# Reading a nanobody interface, one mutation at a time

The target is a bacterial DUF3800 domain-containing protein.

Target sequence: MHAFNVYIDESGDEGFQFRDNNRGSSRWFVLSAAITRTDTDLETVKLVDRVRTQLGKPARADLHFRKLNHGQRLPYLAEISGAPLRTVSVLVHKPSLQSDAYSEKGLLYNYATRLLLERVSWLCRDARRDAQHKAKLIFSNRSNMSYTELCAYLARLQQRRDVRIDWSAVDCQNVAIFEHSKRMGLQIADAVASAVWSGVNPNGYGFTEPRYAEMLRRTMYRHKGARFGYGLKVLPAEIIANNPPPGADWLQGADWA

Starting nanobody: QVQLQESGGGLVQAGGSLRLSCAASGTTFSLDLMGWYRQAPGKERELVAGILDDGYAGYADSVKSRFTISRDNAKNTVYLQMNSLKPEDTAVYYCAAVDAESSSRQYWGQGTQVTVSS

In silico complex, binder last:
């Protein structure tokens, strides 16, 4: 039976065409999970409804973080920060991979998905009240991957003994895909991914916005006090410590360890 | 240091097949992504196919259904099976590998010539 719902969405594109002045493909790709306990999952619906009211939006408005202005984003993130949920994000700095081979269809997304599911499985394994309970995986619908392709990839991963996913904690037999508007948890996952992405991905003037990710810090999965490698998985793994990209040096702060 | 050695290139008639191999040596860690690039005279190098260490593969549109990439992690070797070869496939083929977890280095082989005669 499912003890958790795991809502997964991304921010940034999968392209490797980097042009002057931060034009072209995004520099960062972010894949995020918002994780709720099944018995409190209704709090996601209540959360989004409160935000709609605070922002003066219609009762069924679809909240897209990227379409909100700064003043609208702050109350949304404040609600998420106080909610009974945890987050995991995989952050990929595409230029530092020094390979455009990840631009082939689905390679980057699938690699990020494997890394995300490793950490999600560890969190759910350690947090569950019954060893037989699993997490329900709920992905945002995307035009360049079908349900069949996703299920085939997950089945491939299950055949490998060197993959670090704890399959006892996640249900890969009953994966769901929904449009963003159909699940309030997916709207929250969009906000998490976009907030983290905004903190690391420079705009056309070279600036990032770290305040959004800082507001979400308390939701991020920690294992033995550490977020890096757990609630924040950065690829390349050592880039923040050794040579942070422009606008990402705030992740070197002690509060992120 | 990681070294990549390609083999299996040569001259083949259109419609024929070749199998390229690339053996990696000098590593004690997993190479997350391996792949094949090609460069024809006077053209920019282009990605042909890539494969993750879990076996998930992607292909350029120009070679889809004709080429198959595979890897044997026990041998640290990647393969490119090239079928239904066309003169347009004539190029130097390069093996590449990435260690994204520790250093984000991309390693390159020396290249192997593939020539497809009409």
């Amino acid at each position: 039976m499912h003890a958790f719902n795991v809502y997964i969405d991304e921010s940034g594109d999968e392209g490797f065409q980097f042009r002057d002045n931060n034009r072209g493909s995004s520099r960062w790709f972010v894949l995020s999970a918002a994780i709720t306990r099944t018995d409190t999952d209704l709090e996601t619906v209540k959360l989004v409804d409160r935000v709609r009211t605070q922002l003066g939006k219609p009762a069924r408005a679809d909240l897209h973080f990227r379409k909100l202005n700064h003043g609208q984003r702050l109350p949304y993130l404040a609600e998420i920060s106080g909610a009974p949920l945890r987050t995991v994000s995989v952050l990929v700095h595409k230029p530092s991979l020094q390979s455009d081979a990840y631009s082939e269809k689905g390679l980057l997304y699938n690699y990020a998905t494997r890394l995300l599911l490793e950490r999600v499985s560890w969190l759910c394994r350690d947090a569950r009240r019954d060893a037989q309970h699993k997490a329900k995986l709920i992905f945002s619908n995307r035009s360049n991957m079908s349900y069949t392709e996703l299920c085939a990839y997950l089945a491939r991963l299950q055949q490998r003994r060197d993959v670090r996913i704890d399959w006892s904690a996640v249900d890969c037999q009953n994966v769901a895909i929904f449009e963003h508007s159909k699940r309030m948890g997916l709207q929250i996952a969009d906000a998490v991914a976009s907030a983290v992405w905004s903190g690391v991905n420079p705009n056309g003037y070279g600036f990032t916005e770290p305040r959004y990710a800082e507001m979400l810090r308390r939701t991020m999965y920690r294992h033995k006090g550490a977020r890096f490698g757990y609630g924040l998985k950065v690829l390349p793994a050592e880039i923040i410590a050794n040579n942070p990209p422009p606008g990402a040096d705030w992740l070197q702060g002690a509060d992120w360890a | 240091q990681v070294q990549l050695q390609e083999s299996g290139g040569g001259l083949v008639q259109a419609g024929g097949s070749l199998r390229l191999s690339c053996a990696a040596s000098g590593t004690t860690f997993s190479l997350d992504l391996m792949g094949w690039y090609r460069q024809a005279p006077g053209k920019e190098r282009e990605l042909v196919a890539g494969i993750l260490d879990d076996g998930y593969a992607g292909y350029a549109d120009s070679v889809k259904s004709r080429f198959t990439i595979s890897r044997d992690n026990a041998k640290n070797t990647v393969y490119l099976q090239m079928n239904s070869l066309k003169p347009e496939d004539t190029a130097v083929y390069y093996c590449a590998a990435v260690d994204a977890e520790s250093s984000s280095r991309q390693y390159w082989g020396q290249g192997t010539q593939v020539t497809v005669s009409s």

Every structure and every binding effect described here is computed by a model, not measured in the lab. Residues are numbered sequentially along each chain as shown.

## CDR2 facing R114

The first variant is D54W. In the starting design, our first baseline, the binder's D54 sits in CDR2, forms a salt bridge with the target's R114, hydrogen-bonds to Y153 and packs against Y153 and L157. The mutation swaps a small acid for the largest aromatic side chain.

The variant is disfavored by the calculation. The model finds no placement it trusts, so there are no new contacts to read. A likely reason is charge: tryptophan cannot form the salt bridge with R114. The baseline keeps D54.

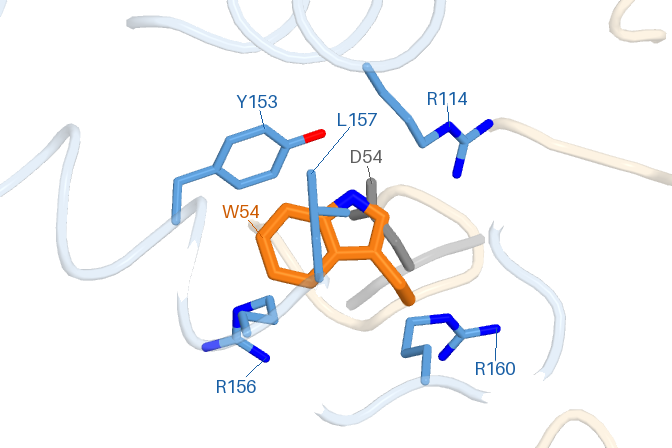
D54W with the old side chain in gray, the new one in orange and target residues R114, Y153, R156, L157 and R160 in blue, laid onto the earlier design's pose. Only one of the repeated predictions is pictured each time, with dashes for its possible hydrogen bonds; the discussion ignores those that don't recur across predictions.

## CDR1 and CDR3 around the target's 96–102 stretch

Three mutations come together next: L33I, A100P and S104M. L33, in CDR1, packs on the target's A101 and Y102. A100, in CDR3, touches L235. S104, also in CDR3, uses its side chain to hydrogen-bond to the backbone of S96 and L97, and packs on P236.

This variant is expected to be a weaker binder than the baseline. Its pose is too uncertain to show what replaces the old contacts, and the three changes cannot be separated. One plausible contribution is that methionine lacks the hydroxyl that serine uses to reach the target's backbone.

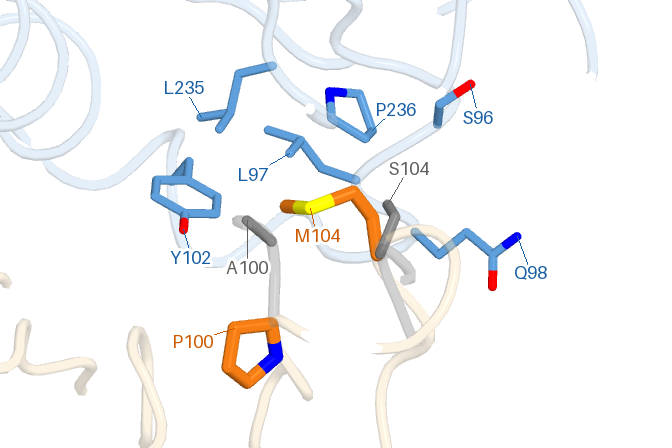
S104M and A100P beside target residues S96, L97, Q98, Y102, L235 and P236, laid onto the earlier design's pose.

L33F changes the CDR1 position on its own. The leucine it replaces packs on A101 and Y102 of the target, and phenylalanine is also hydrophobic, but larger and aromatic.

The calculation ranks this variant below the baseline, which retains L33. Without a dependable pose the cause stays open, though the extra bulk may fit poorly in a space that leucine already fills.

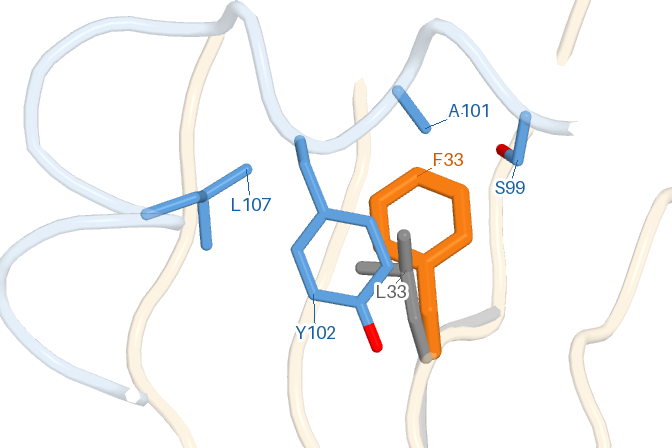
L33F beside target residues S99, A101, Y102 and L107, laid onto the earlier design's pose.

In Q106E, a CDR3 glutamine becomes a glutamate of nearly the same size. Q106 packs on the target's Q98 and S99 and hydrogen-bonds to S99.

The prediction is for weaker binding, so Q106 stays. The model gives no reliable view of E106. Since the shape hardly changes, the new negative charge is the likeliest culprit; the target has an acid of its own, D100, next to S99 in sequence.

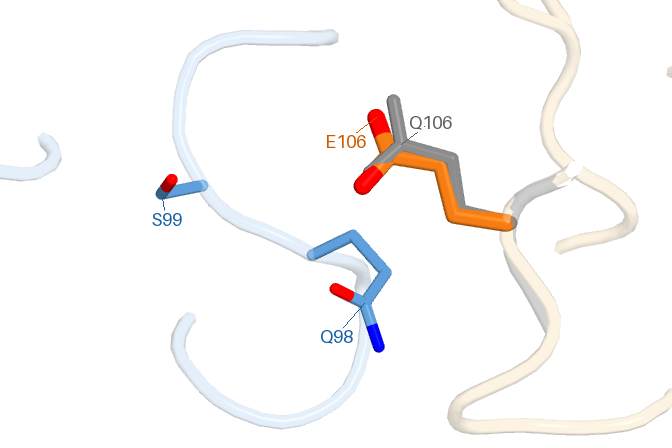
Q106E beside target residues Q98 and S99.

## Acidic positions in CDR2 and CDR1

D53P alters the other CDR2 aspartate. D53 forms a salt bridge with the target's R114, while its backbone hydrogen-bonds to R160.

The variant fares worse than the baseline in the calculation, and its placement is not trustworthy. Proline has no charge to offer R114, which probably accounts for at least part of the loss. D53 remains.

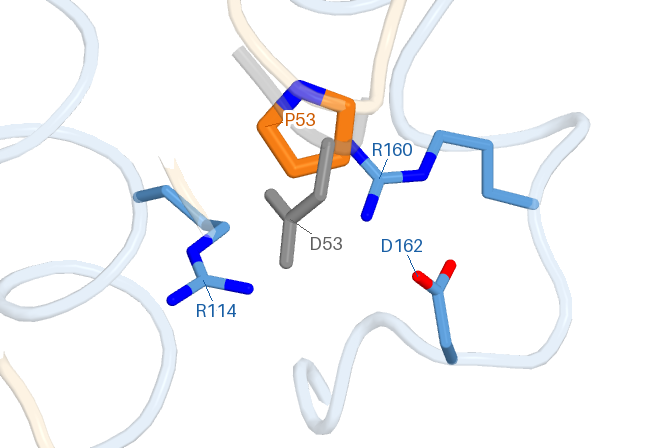
D53P beside target residues R114, R160 and D162.

D32E returns to CDR1. D32 hydrogen-bonds to the target's Y111 and packs against the same tyrosine. Glutamate keeps the negative charge but carries it on a longer side chain.

This variant, too, is predicted to bind less well than the baseline. No settled pose shows where E32 goes. With the charge unchanged, the added length is the simplest suspect, and D32 is kept.

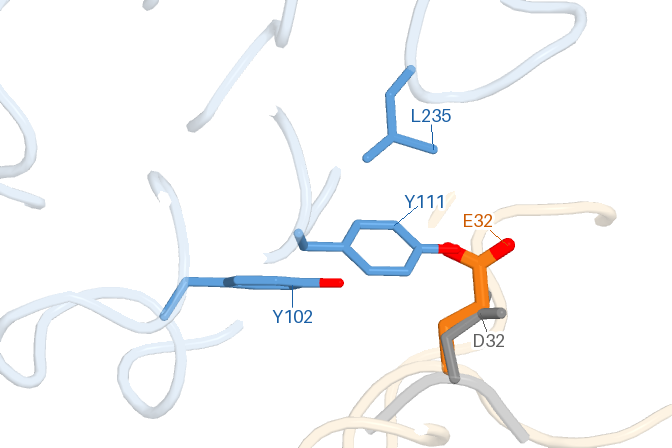
D32E beside target residues Y102, Y111 and L235.

## CDR2 glycines, with L33 and D53

G58N gives a CDR2 glycine a polar side chain. G58 itself only grazes E104 and L107 on the target, so little direct contact is at stake.

The calculation disfavors the change, and the baseline keeps its glycine. The contacts offer no firm explanation, because the new pose is unreliable. Possibly there is little room at this spot for any side chain.

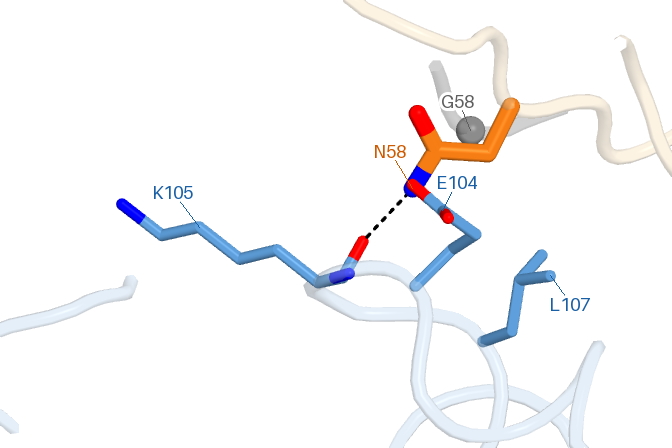
G58N beside target residues E104, K105 and L107.

L33K puts a long, positively charged side chain where L33 packs on the target's A101 and Y102.

It is expected to be a weaker binder, and L33 stays in the baseline. The model cannot confidently place the lysine. A charged group is a poor substitute for leucine in a hydrophobic contact, which is a reasonable inference for the loss here.

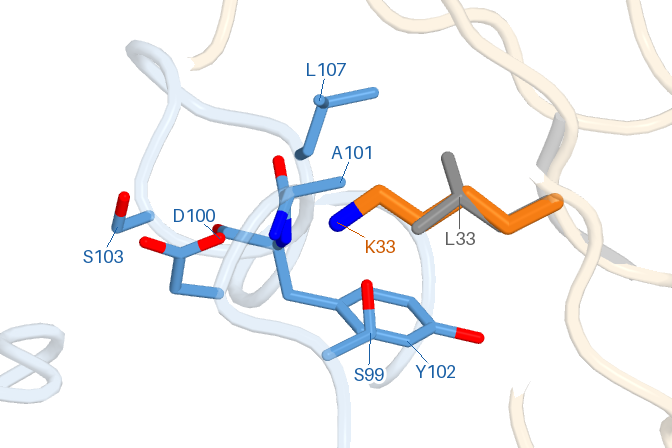
L33K beside target residues S99, D100, A101, Y102, S103 and L107, laid onto the earlier design's pose.

G58L tests a hydrophobic side chain at the glycine that brushes against E104 and L107. Leucine could in principle add contact with the target's L107.

The calculation puts this variant below the baseline, so G58 is retained. Again there is no dependable pose. Asparagine and leucine differ in polarity but both add bulk, so size is the explanation that fits both results.

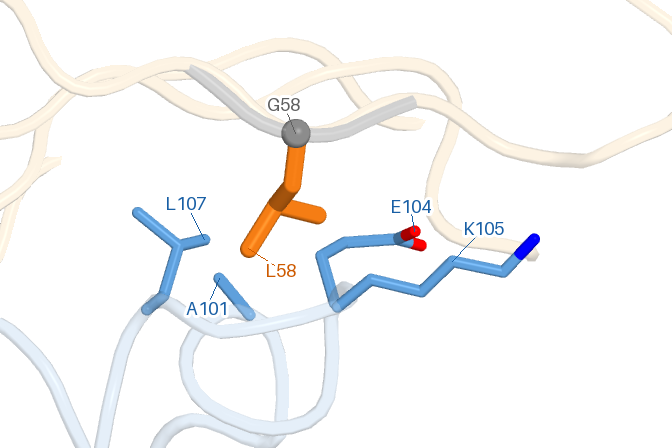
G58L beside target residues A101, E104, K105 and L107, laid onto the earlier design's pose.

D53E preserves the charge of the CDR2 aspartate that pairs with R114 and whose backbone hydrogen-bonds to R160. The only difference is a slightly longer side chain.

Predicted binding is weaker here as well, and D53 is carried forward. What E53 touches cannot be read from so uncertain a model. Negative charge alone does not seem to be enough at this position; the shorter reach of aspartate probably matters too.

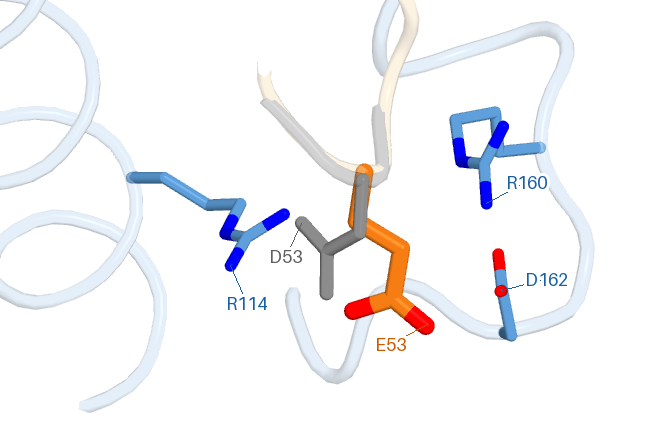
D53E beside target residues R114, R160 and D162, laid onto the earlier design's pose.

G55Q extends a second CDR2 glycine into a long polar side chain. G55 makes only slight contact with the target's R156.

The variant is disfavored, leaving G55 in place. The old contact was too slight to account for much, and the new one cannot be judged. Added bulk is a possible cause, though nothing in the contacts confirms it.

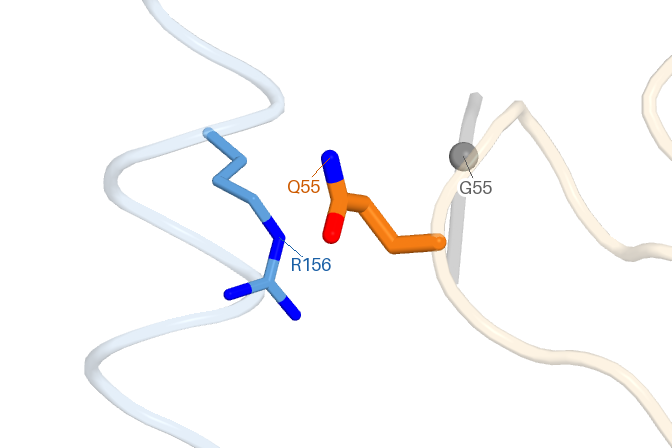
G55Q beside target residue R156.

G55Y places an aromatic ring at the same position, where the glycine merely skims R156. Tyrosine offers more surface for packing and a hydroxyl for hydrogen bonding.

Even so, the model expects weaker binding than the baseline, which still has G55. It reaches no reliable arrangement for the ring. Glutamine and tyrosine are chemically quite different, so their shared size is again the more economical explanation.

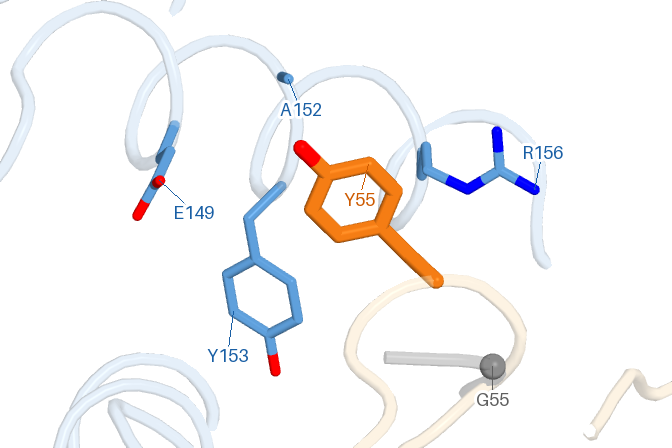
G55Y beside target residues E149, A152, Y153 and R156.

## Position 59 and the CDR1 contact with Y102 and Y111

Y59T trims a CDR2 tyrosine to a small, polar threonine. Y59 has only marginal contact with the target's E104.

The calculation favors this variant, and Y59T joins the baseline. T59 still makes only marginal contact with E104, so the direct contacts do not explain the gain. The smaller side chain may simply be easier to accommodate, but that is a guess.

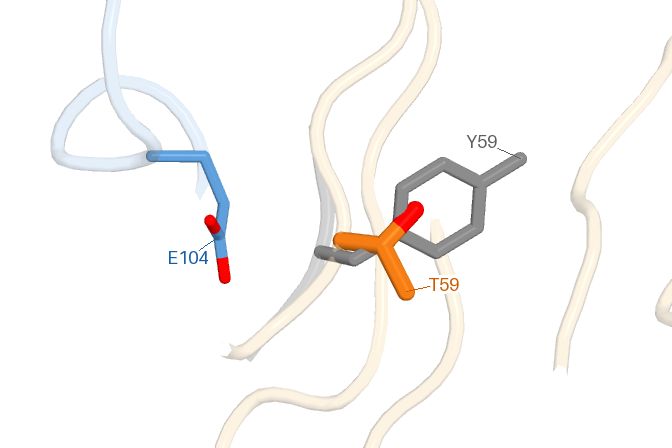
Y59T beside target residue E104.

D32N is made on the baseline that now carries T59. D32 hydrogen-bonds to Y111 and packs on it. Asparagine is almost the same size as aspartate but has no charge.

It is expected to be a stronger binder than the baseline, and becomes part of it. N32 keeps both interactions with Y111 and gains a hydrogen bond to Y102. A neutral polar group probably suits this pair of tyrosines better than an acid, a reading that also agrees with the poor showing of glutamate.

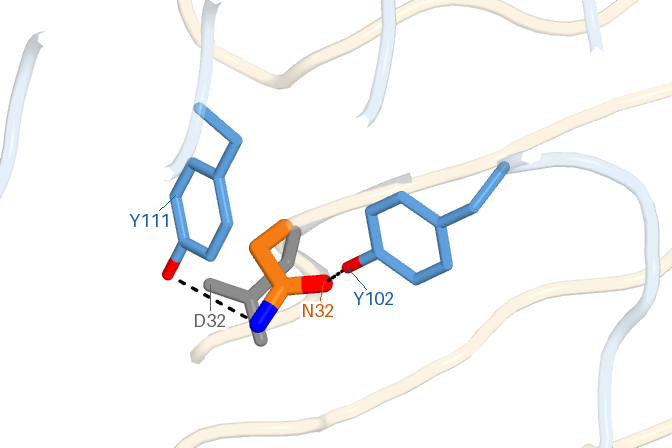
D32N beside target residues Y102 and Y111.

N32H, A57S and T59R are introduced together. In the current baseline, N32 hydrogen-bonds to Y102 and Y111 and packs on Y111, A57 lightly touches L107, and T59 grazes E104.

This combination is strongly disfavored. H32 keeps its packing on Y111 and its hydrogen bond to Y102 but loses the one to Y111. S57 has no steady contact with the target, while the backbone of R59 gains a hydrogen bond to E104. These modest shifts do not explain so large a drop, and no single mutation can be blamed. The baseline keeps N32, A57 and T59.

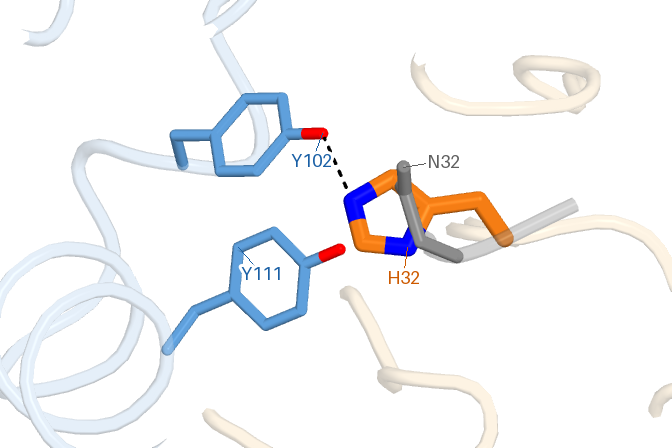
N32H beside target residues Y102 and Y111.

## CDR2 and CDR3 in combination

Y56F, D99R and A100L are also made as a set. Y56, in CDR2, packs on the target's G106, L107, N110 and Y153, and its side chain hydrogen-bonds to the backbone of K105. In CDR3, D99 has no steady contact with the target, and A100 only skims L97, Y102, L235, P236 and A237.

The set is favored by the calculation, and all three mutations enter the baseline. F56 keeps the packing but gives up the hydrogen bond to K105. R99 still has no steady contact. L100 now packs firmly on L97, Y111 and P236.

Other binder residues shift as well. L33 gains packing on L107, V98 packs on Y102, and the backbone of T59 hydrogen-bonds to E104. In exchange, E101 loses its salt bridge with K233 and Q106 its packing on Q98. The larger hydrophobic surface of L100 is a plausible contributor, but the three changes were never separated.

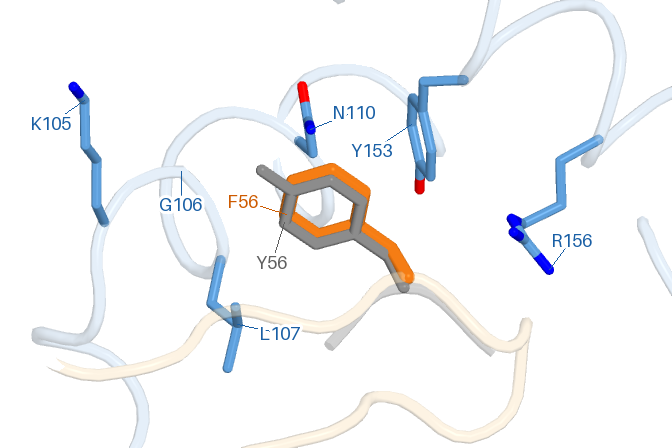
Y56F beside target residues K105, G106, L107, N110, Y153 and R156.

## The final design

The best design overall is this last baseline, which differs from the start by D32N, Y56F, Y59T, D99R and A100L. It is predicted to bind far better than the starting nanobody, and the model is confident in its interface.

Final nanobody: QVQLQESGGGLVQAGGSLRLSCAASGTTFSLNLMGWYRQAPGKERELVAGILDDGFAGTADSVKSRFTISRDNAKNTVYLQMNSLKPEDTAVYYCAAVRLESSSRQYWGQGTQVTVSS

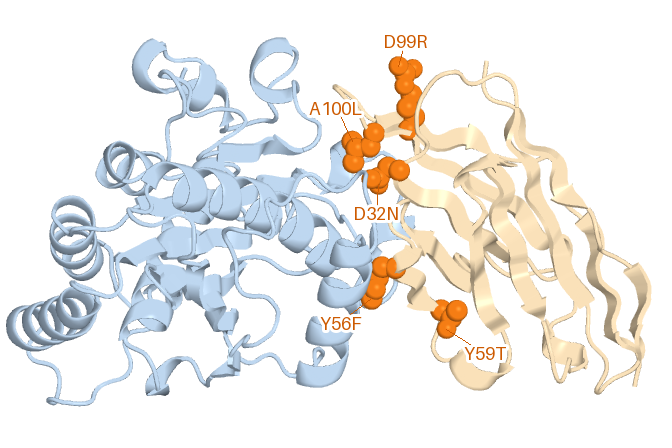
The whole final complex, with the target in pale blue, the binder in pale orange and the side chains that differ from the start as orange spheres.

## What this target wants from a binder

The predictions favor aspartate at both 53 and 54 in CDR2, where each forms a salt bridge with the target's R114. At 53, neither an uncharged proline nor a longer glutamate is an adequate replacement. At 54, tryptophan is disfavored.

In CDR1, position 33 calls for leucine, which packs on A101, Y102 and L107 in the final model. Phenylalanine and lysine each do worse; isoleucine was tried only alongside other changes. Position 32 favors a small, neutral, polar side chain: asparagine reaches both Y102 and Y111, while aspartate and the longer glutamate rank lower. Histidine appeared only in a disfavored combination, so its own effect is unknown.

Position 56 supplies aromatic packing against G106, L107, N110 and Y153. Phenylalanine does this without tyrosine's hydrogen bond, though its benefit was not isolated. Nearby, glycine is preferred at 55 and 58, where every side chain tried is disfavored. Threonine is preferred over tyrosine at 59, for reasons the contacts leave unclear.

In CDR3, leucine at 100 adds hydrophobic contact with L97, Y111 and P236, and it arrived in a favored set. Serine at 104 hydrogen-bonds to the backbone of L97, and glutamine at 106 hydrogen-bonds to S99; a glutamate at 106 is best avoided. Y37, L47 and L52 also contribute contacts, but they were never varied, so how much they matter remains untested.

Overall, the predictions favor short acids facing R114, a neutral polar group at the Y102 and Y111 pair, and hydrophobic side chains where they can pack. They speak against adding bulk at the CDR2 glycines or charge at L33 and Q106.